# Strand and helix against a DUF4442 domain-containing protein

The target is a DUF4442 domain-containing protein from Myxococcota, and the binder is a 78-residue minibinder. How does the starting design sit on it?

Target sequence: MRLSQALPNWIPLKLDLSRFGESNPIREVWDRLSGLPGGTIIFSRFLGMLAPYSGTIKAHVVELRHGYARVLMEDRRAVRNHLDSVHAIALINLAEITTGVAMMYGIPDDARGILRGLSIEYLKKARGTIQGECHVDPPDSNEKRAYTVEAVLTDTNGELVARAKADWLIGPKR

Starting design: HDEGYELILTAKKGDSSLEIVIRPYKDDDGKYVVIVTVYDDDGTEKSEVEFDDRDKFLAATSNTIIAALYLALRFLNQ

Folding the sequences together gives this model.
């Protein structure tokens, strides 16, 4: 079947996609791919395969670790409104992705999350690349419970363009 | 730290299975190589592509991994 030759610098990396229902796919895929050349882009495309609607904003997860995520969204024509600013719905989708990956990365293998509520306050017209940033304290158990998770959206000047709150329900898988 | 690695993607659904092995690396002659081997119920397919240009190699590697992830997810969703 597979022929493996001993070469200097081989790094064996394994992903069993059949086990995603029994594990944390966000954490497993990020941990294996993010250190590769282009790995954060590959991971971000993987997210778009899991959630195709959210893939339409082409969010780029550039940093992800326990309790933290940083996500960029480029100001492409497809995400603009009729006033040549980033569309309000693209902004709330970025917030949903940012809070979602920050929380999901940190939850146990036997937990799952579902978005129960999402709100956003728009503070400034958004132009250029927008950064979503989220700090969260993910639970270490699968006890069914809701968590309010906040994201801040900033422009390239570091100015706040929006502030969002996501209500993530975390509980046992199934 | 290195450009050489082996990524193994596996997916099993009932009695069917899919395994995709991707091996990008730089050979002893300085050429960049991407080897892809697909094992499924119908057999084995292998491809090998070489590049002189590191940027083309990196782009091809990324696109290959993205395509393989898509195929494995689609396999599971059938």
């Amino acid at each position: 079947m597979r022929l493996s030759q001993a070469l200097p610098n081989w790094i064996p990396l394994k992903l069993d996609l059949s086990r995603f229902g029994e594990s944390n796919p966000i954490r497993e895929v990020w941990d294996r791919l993010s250190g590769l050349p282009g790995g954060t882009i590959i991971f971000s495309r993987f997210l778009g395969m899991l959630a195709p609607y959210s893939g339409t904003i082409k969010a780029h997860v550039v940093e992800l670790r326990h309790g933290y995520a940083r996500v960029l969204m480029e100001d492409r024509r497809a995400v603009r409104n009729h006033l040549d600013s980033v569309h309000a719905i693209a902004l709330i989708n970025l917030a949903e992705i940012t809070t979602g990956v920050a929380m999901m990365y940190g939850i146990p293998d036997d937990a799952r999350g579902i978005l129960r509520g999402l709100s956003i306050e728009y503070l400034k017209k958004a132009r250029g690349t927008i950064q979503g940033e989220c700090h969260v304290d993910p639970p270490d158990s699968n006890e069914k419970r809701a968590y309010t998770v906040e994201a801040v959206l900033t422009d390239t000047n570091g100015e706040l363009v929006a502030r969002a709150k996501a209500d993530w329900l975390i509980g046992p898988k199934r | 730290h290195d450009e050489g690695y082996e990524l193994i993607l596996t997916a099993k659904k009932g009695d069917s299975s899919l395994e995709i092995v991707i091996r990008p690396y730089k050979d002893d002659d300085g050429k960049y190589v991407v080897i892809v081997t697909v094992y499924d119920d119908d057999g084995t397919e292998k491809s090998e592509v070489e590049f002189d240009d590191r940027d083309k190699f990196l782009a091809a590697t990324s696109n290959t991994i993205i395509a393989a992830l898509y195929l494995a997810l689609r396999f599971l969703n059938q």

The starting design uses two elements. Its first strand, roughly residues 3 to 12, runs beside the target's strand from Asn9 to Asp16, and the two backbones hydrogen-bond to each other. Its long helix, from about Leu58 to Leu76, lies over a largely greasy patch that includes the target's Leu17, Ile42, Phe46 and Met49, with the target's Arg45 at hand.

Structures and binding changes alike come from a structure prediction model's view of the interface; nothing here has been measured in a lab.

## p.Thr10Phe + p.Val21Trp + p.Ile66Gln

What happens when strand residue 10 becomes a large aromatic, strand residue 21 becomes tryptophan, and helix residue 66 becomes a polar amide?

The design ranks far worse, so the starting design remains the best so far. Thr10 had paired its backbone with the target's Leu15 and Leu17 and hydrogen-bonded to the target's Asp16; Phe10 only grazes the target's Met1 and Arg2. Ile66 had rested on the target's Ile42 and Arg45, whereas Gln66 lands by Leu13 and Lys14, bonding to the Lys14 backbone. Residue 21 touches nothing on the target either way. The whole binder has moved, perhaps because a bulky ring suits the strand edge poorly, though the three changes cannot be separated.

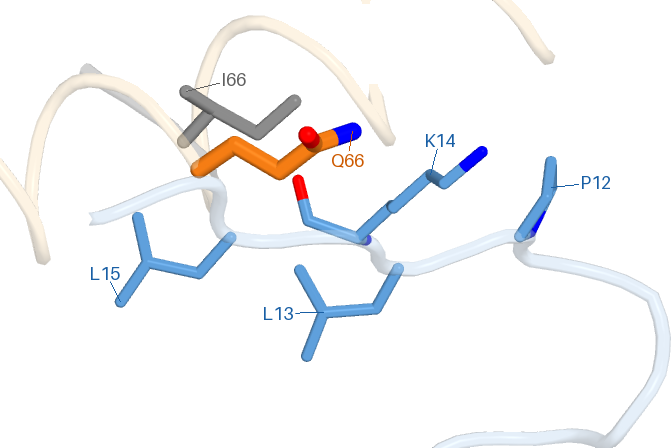
The p.Ile66Gln change, with the old side chain in gray, the new one in orange and the target's Pro12, Leu13, Lys14 and Leu15 in blue. Here and below, any dashes link polar atoms that lie close in one sampled model; some don't hold up in repeat predictions, and the text doesn't count them.

## p.Asp2Asn + p.Arg23Met

Suppose two charges go: the acid at loop position 2 becomes its amide, and the arginine at position 23, on the second strand, becomes methionine. Does the ranking move?

It hardly does. The design ranks about the same, and the starting design stays the best so far. Asp2 lies against the target's Asn9, while Asn2 lightly touches Trp10 instead. At position 23, both arginine and methionine rest on the target's Trp10. That broad aromatic surface can probably accept either long side chain.

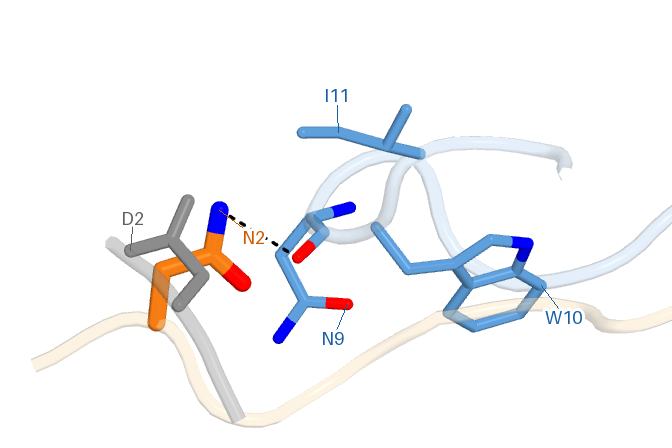
The p.Asp2Asn change beside the target's Asn9, Trp10 and Ile11.

## p.His1Asp + p.Tyr39Ser

What if the first residue turns acidic and Tyr39, on the third strand, shrinks to serine?

Predicted affinity decreases, and the starting design is still the best so far. The contacts say little about why. His1 made only a slight contact with the target's Asn9, which Asp1 loses, and residue 39 has no steady target contact before or after. Yet the predicted pose shifts. Losing a large aromatic may disturb the binder itself, but that is a guess.

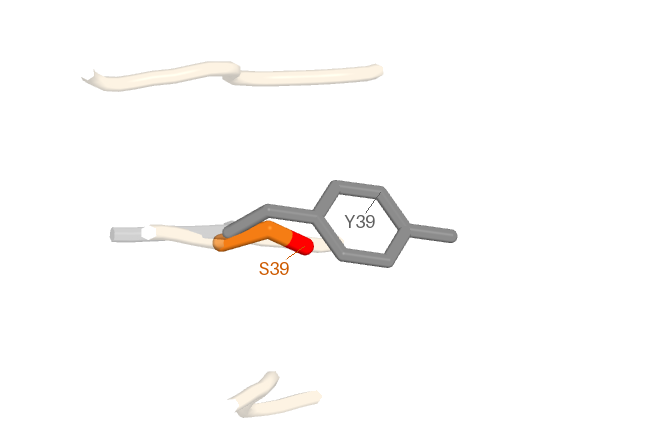
The p.Tyr39Ser change, at a position with no target residue close enough to be drawn.

## p.Leu69Phe + p.Tyr70Gln

Now two neighbors on the helix change: Leu69 becomes phenylalanine and Tyr70 becomes glutamine. How does the design fare?

It ranks better and becomes the best design so far. Leu69 had touched the target's Phe46 and Met49. Phe69 keeps both and also reaches Leu15, Leu17, Val29 and Leu33. Gln70 stays against Met49, as Tyr70 did. There are costs: Ile66 loses Ile42, Ala72 loses Leu17 and Leu73 loses Phe46. The larger ring probably fills the greasy patch more fully, though the pair was only tried together.

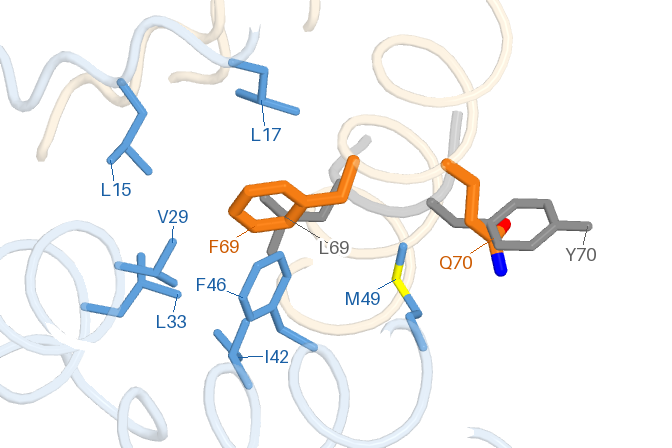
The p.Leu69Phe and p.Tyr70Gln changes near the target's Leu15, Leu17, Val29, Leu33, Ile42, Phe46 and Met49.

## p.Asp27Asn + p.Leu73Phe

Could another phenylalanine go one helical turn further on, at 73, while Asp27 on the second strand gives up its charge?

This design ranks far worse, so the best design so far is unchanged. Asp27 had formed a salt bridge with the target's Arg2, and neutral Asn27 has no steady contact. Leu73 had sat on the target's Leu17; in a different pose, Phe73 meets Leu3 instead. The lost charge pairing may contribute, but the two changes arrive together and neither can be blamed alone.

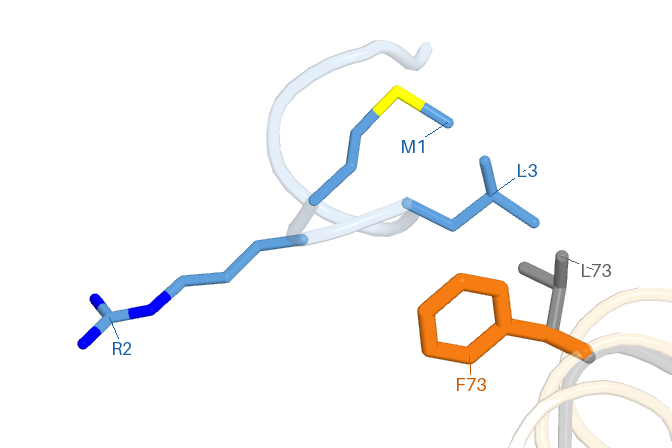
The p.Leu73Phe change with the target's Met1, Arg2 and Leu3.

## p.Ala11Thr + p.Asp28His + p.Ile66Glu

What does an acid do at helix position 66, alongside threonine at strand position 11 and histidine at loop position 28?

Predicted affinity decreases sharply, and the best design so far holds its place. Ile66 had rested on the target's Arg45, Phe46 and Met49. Glu66 gains a salt bridge with Arg45 but loses Phe46. Meanwhile, His28 drops the contact Asp28 had with the target's Gln5, and Lys12 loses its backbone hydrogen bond to Ser18. Residue 11 touches the target only lightly in both versions. A charge among greasy neighbors probably costs more than one salt bridge returns, but the other losses may matter too.

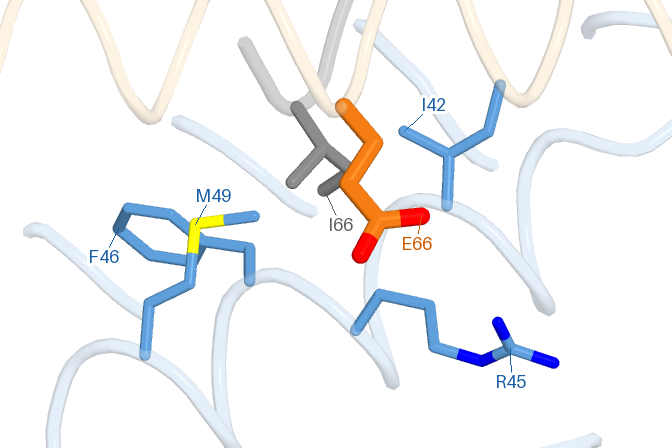
The p.Ile66Glu change beside the target's Ile42, Arg45, Phe46 and Met49.

## p.Glu6Asp + p.Ile65Lys

Here strand residue 6 keeps its charge but gets shorter, and helix residue 65 swaps a greasy side chain for a charged one. Does the interface stand?

The design ranks far worse, and the model no longer settles on a pose it trusts, so the best design so far stays put. Before the changes, Glu6 lay on the target's Pro12 and paired its backbone with Leu13, while Ile65 sat on Ile42. Lysine's charge is a poor match for Ile42, which may be the larger problem, but the pair leaves that open.

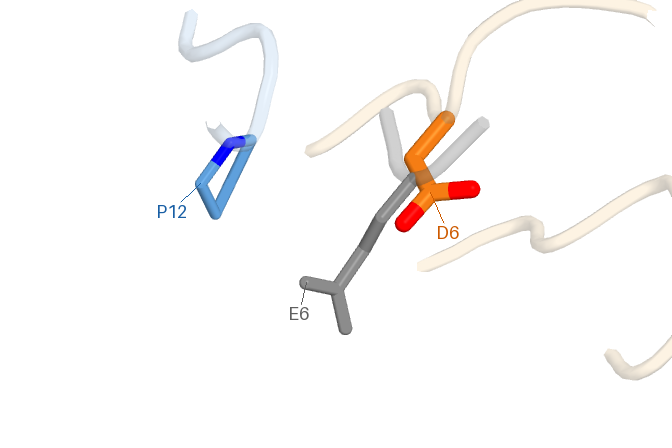
The p.Glu6Asp change beside the target's Pro12.

## p.Asp27Tyr + p.Ile65Val

What if position 65 stays greasy but loses a little bulk, while Asp27 becomes tyrosine?

The design ranks about the same, and the best design so far is kept. Val65 still rests on the target's Ile42, as Ile65 did. Tyr27 gives up the salt bridge with Arg2 but lies against Arg2 and Gln5. Around them, Tyr5 gains Pro37 and Tyr25 gains Leu7, while Gly4 loses its backbone hydrogen bond to Trp10 and Ser62 loses Ile42. Gains and losses appear to balance, and valine probably works because it remains greasy.

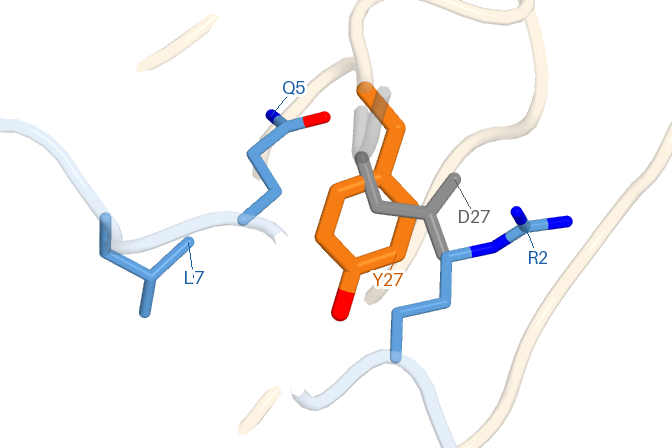
The p.Asp27Tyr change with the target's Arg2, Gln5 and Leu7.

## p.Ile8Tyr + p.Thr10His + p.Lys12Leu

Can three alternating positions on the first strand all change at once?

The predictions say no: the design ranks far worse, and the best design so far stands. Ile8 had rested on the target's Pro12 and Lys14 and paired its backbone with Leu13 and Leu15. Thr10 had paired with Leu15 and Leu17, and Lys12 had bonded through its backbone to Ser18. In the new pose, none of the three replacements keeps a steady target contact. Two bulky rings on the pairing strand may be hard to fit, though which change matters most is unknown.

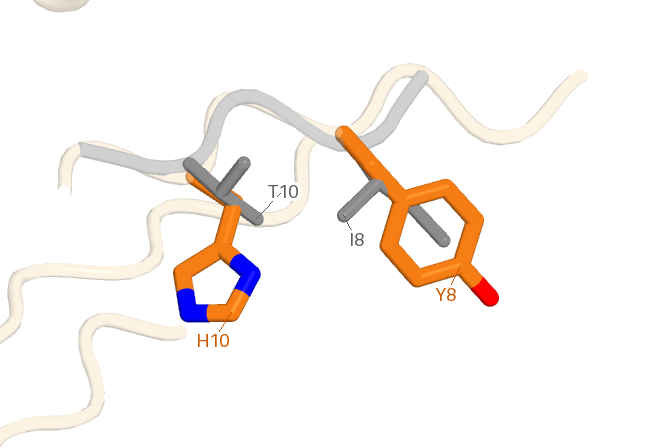
The p.Ile8Tyr and p.Thr10His changes, with no target residue close enough to be drawn.

## p.Thr10Ser + p.Phe51Tyr

And if position 10 stays small and keeps its hydroxyl, while Phe51 on the fourth strand gains one?

Little changes. The design ranks about the same, and the best design so far carries on. Ser10 keeps the backbone pairing with the target's Leu15 and Leu17 that Thr10 had, and residue 51 has no steady target contact in either form. Serine is probably tolerated because it is small and polar, like threonine.

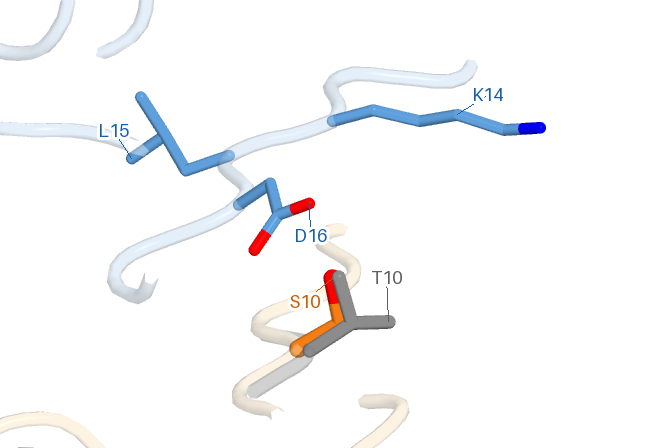
The p.Thr10Ser change beside the target's Lys14, Leu15 and Asp16.

## p.Leu9Gln + p.Tyr25Arg + p.Leu58Ala

What becomes of the interface when Leu9 on the first strand turns polar, Tyr25 on the second turns charged, and Leu58 at the start of the helix is trimmed to alanine?

The design ranks far worse, with no pose the model trusts, and the best design so far is untouched. Leu9 had rested on the target's Leu15 and Leu17. Tyr25 had only lightly touched Arg2 and Gln5, and Leu58 had lightly touched Pro37. A polar amide facing two leucines is a likely weakness, but three changes came at once.

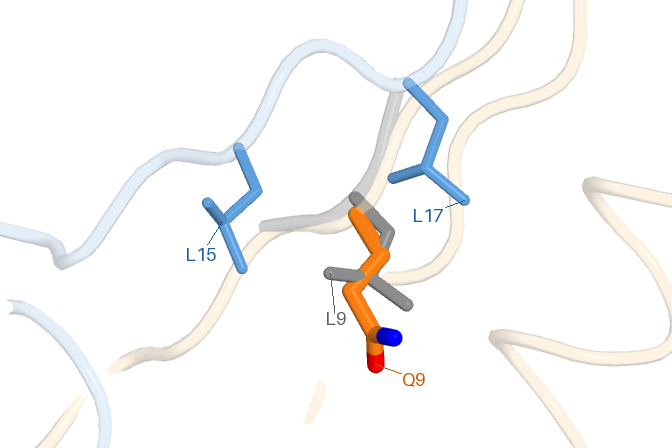
The p.Leu9Gln change beside the target's Leu15 and Leu17.

## p.Asp2Glu + p.Glu6Asn

How much does the side chain at strand position 6 matter if its charge goes, while the acid at position 2 grows longer?

Not much, it seems: the design ranks about the same, and the best design so far remains. Asn6 loses Glu6's contact with the target's Pro12 but keeps the backbone pairing with Leu13. Glu2 has no steady contact, where Asp2 had a slight one with Trp10. Tyr5 gains Leu13, while Gly4 loses its backbone hydrogen bond to Trp10. The preserved pairing may explain the small effect.

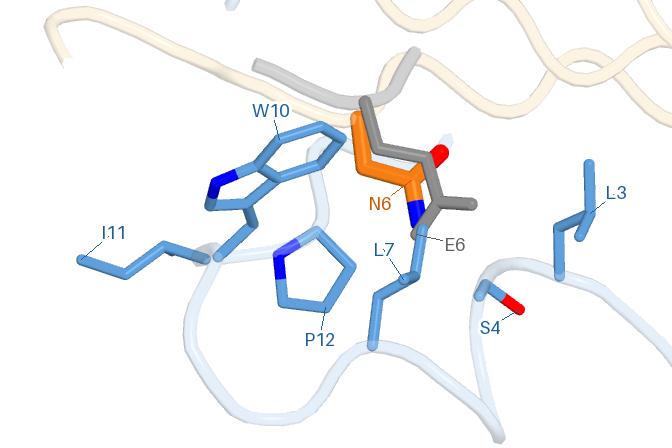
The p.Glu6Asn change near the target's Leu3, Ser4, Leu7, Trp10, Ile11 and Pro12.

## p.Asp2Pro + p.Thr61Phe + p.Leu73Phe

Phenylalanine returns to position 73, now with a second one at helix position 61 and a proline at position 2. Does the company make a difference?

This time the design ranks better and becomes the best design so far. Phe73 keeps the target's Leu17 and adds Phe20, Phe46 and Met49. Phe61 meets Leu36, Pro37 and Ile42, where Thr61 met nothing. Pro2 pairs its backbone with Asn9, in place of Asp2's light touch on Trp10. Nearby, His1 and Gly4 also gain backbone hydrogen bonds to Asn9, Glu3 gains Ile11, and Gly4 gives up its bond to Trp10. Large aromatics probably suit this greasy surface, but the gain belongs to the trio.

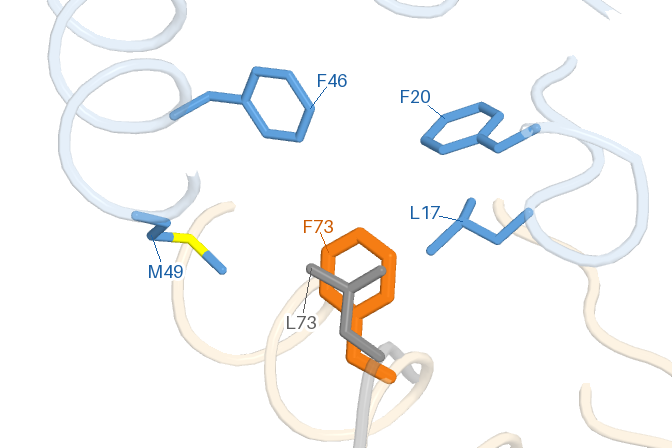
The p.Leu73Phe change with the target's Leu17, Phe20, Phe46 and Met49.

## p.Thr10Ser + p.Arg54Tyr + p.Ser62Ile

Would the helix do better with isoleucine at 62 and tyrosine at 54, with serine again at 10?

The design ranks about the same, so the best design so far keeps its title. Ile62 still touches the target's Ile42 and adds Gly38 and Ile41, but it cannot replace Ser62's hydrogen bond to Arg45. Asn63 loses its bond to Arg45 as well. Ser10 keeps the backbone pairing with Leu15 and Leu17, and Tyr54 merely brushes Pro37. Extra greasy contact probably offsets the lost polar ones.

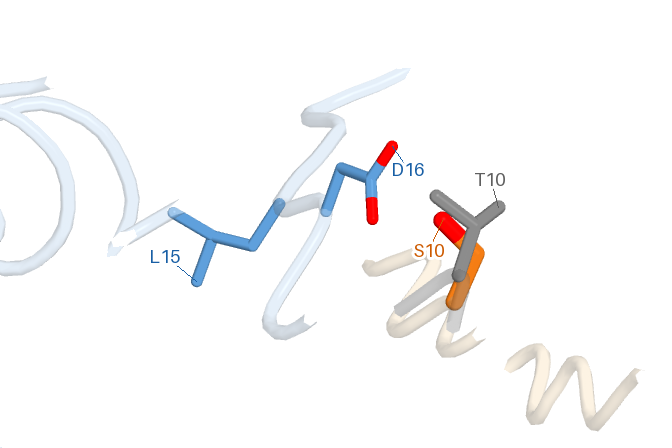
The p.Thr10Ser change beside the target's Leu15 and Asp16.

## p.Glu3Ala + p.Ala11Glu + p.Ala72Pro

Last, Glu3 is cut back to alanine, Ala11 becomes an acid, and a proline enters the helix at 72. Does the fold still present its interface?

The design ranks far worse, and no trustworthy pose emerges; the best design so far is final. Glu3 had rested on the target's Ile11, while Ala11 and Ala72 had only slight contacts, with Ser18 and Leu17. Proline commonly disrupts a helix, so it is a reasonable suspect, though not an isolated one.

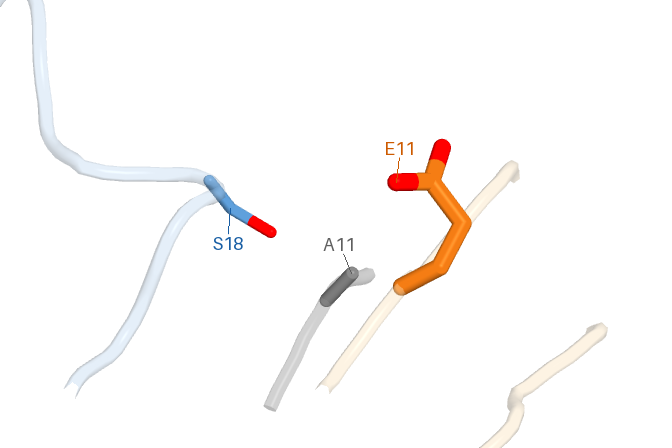
The p.Ala11Glu change beside the target's Ser18.

## The final design

The overall best is the design carrying p.Asp2Pro + p.Thr61Phe + p.Leu69Phe + p.Tyr70Gln + p.Leu73Phe. It ranks far better than the starting design.

Final design: HPEGYELILTAKKGDSSLEIVIRPYKDDDGKYVVIVTVYDDDGTEKSEVEFDDRDKFLAAFSNTIIAAFQLAFRFLNQ

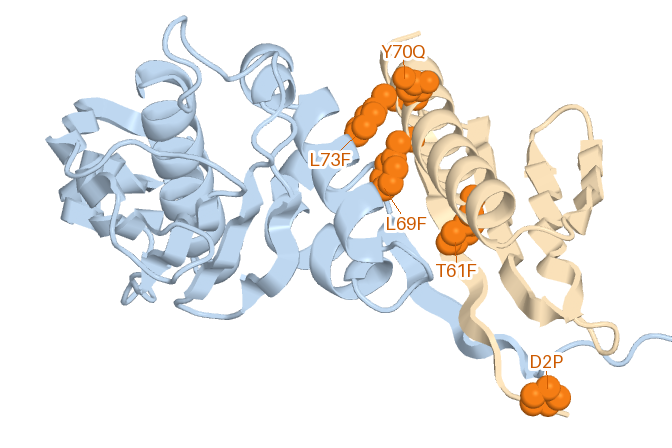
The whole final complex, with the target in pale blue, the binder in pale orange and the side chains that differ from the start as orange spheres.

## What this target wants from a binder

Which positions carry the predicted interface? On the first strand, residues 2 to 12 follow the target's Asn9 to Ser18, largely through backbone hydrogen bonds. The predictions favor keeping Leu9 greasy against the target's Leu15 and Leu17, and position 10 small and polar: serine holds the ranking twice, while phenylalanine and histidine appear only in designs that fall far. Position 6 tolerates asparagine; aspartate was tried only beside a lysine at 65, so its own effect is unclear.

On the helix, the predictions favor phenylalanine at 61, 69 and 73, facing a surface that runs from the target's Leu36 and Ile42 to Leu17, Phe20, Phe46 and Met49. Position 73 carries a caution, since the same phenylalanine also appears in a design that ranks far worse. Position 65 accepts isoleucine or valine, and isoleucine looks safest at 66, where glutamine and glutamate both came with large losses. Position 62 takes serine or isoleucine.

What is best avoided? Probably charged or polar side chains facing the greasy patch, bulky rings at strand position 10, and proline late in the helix. Most of these warnings come from changes made together, so each is a prediction worth testing alone.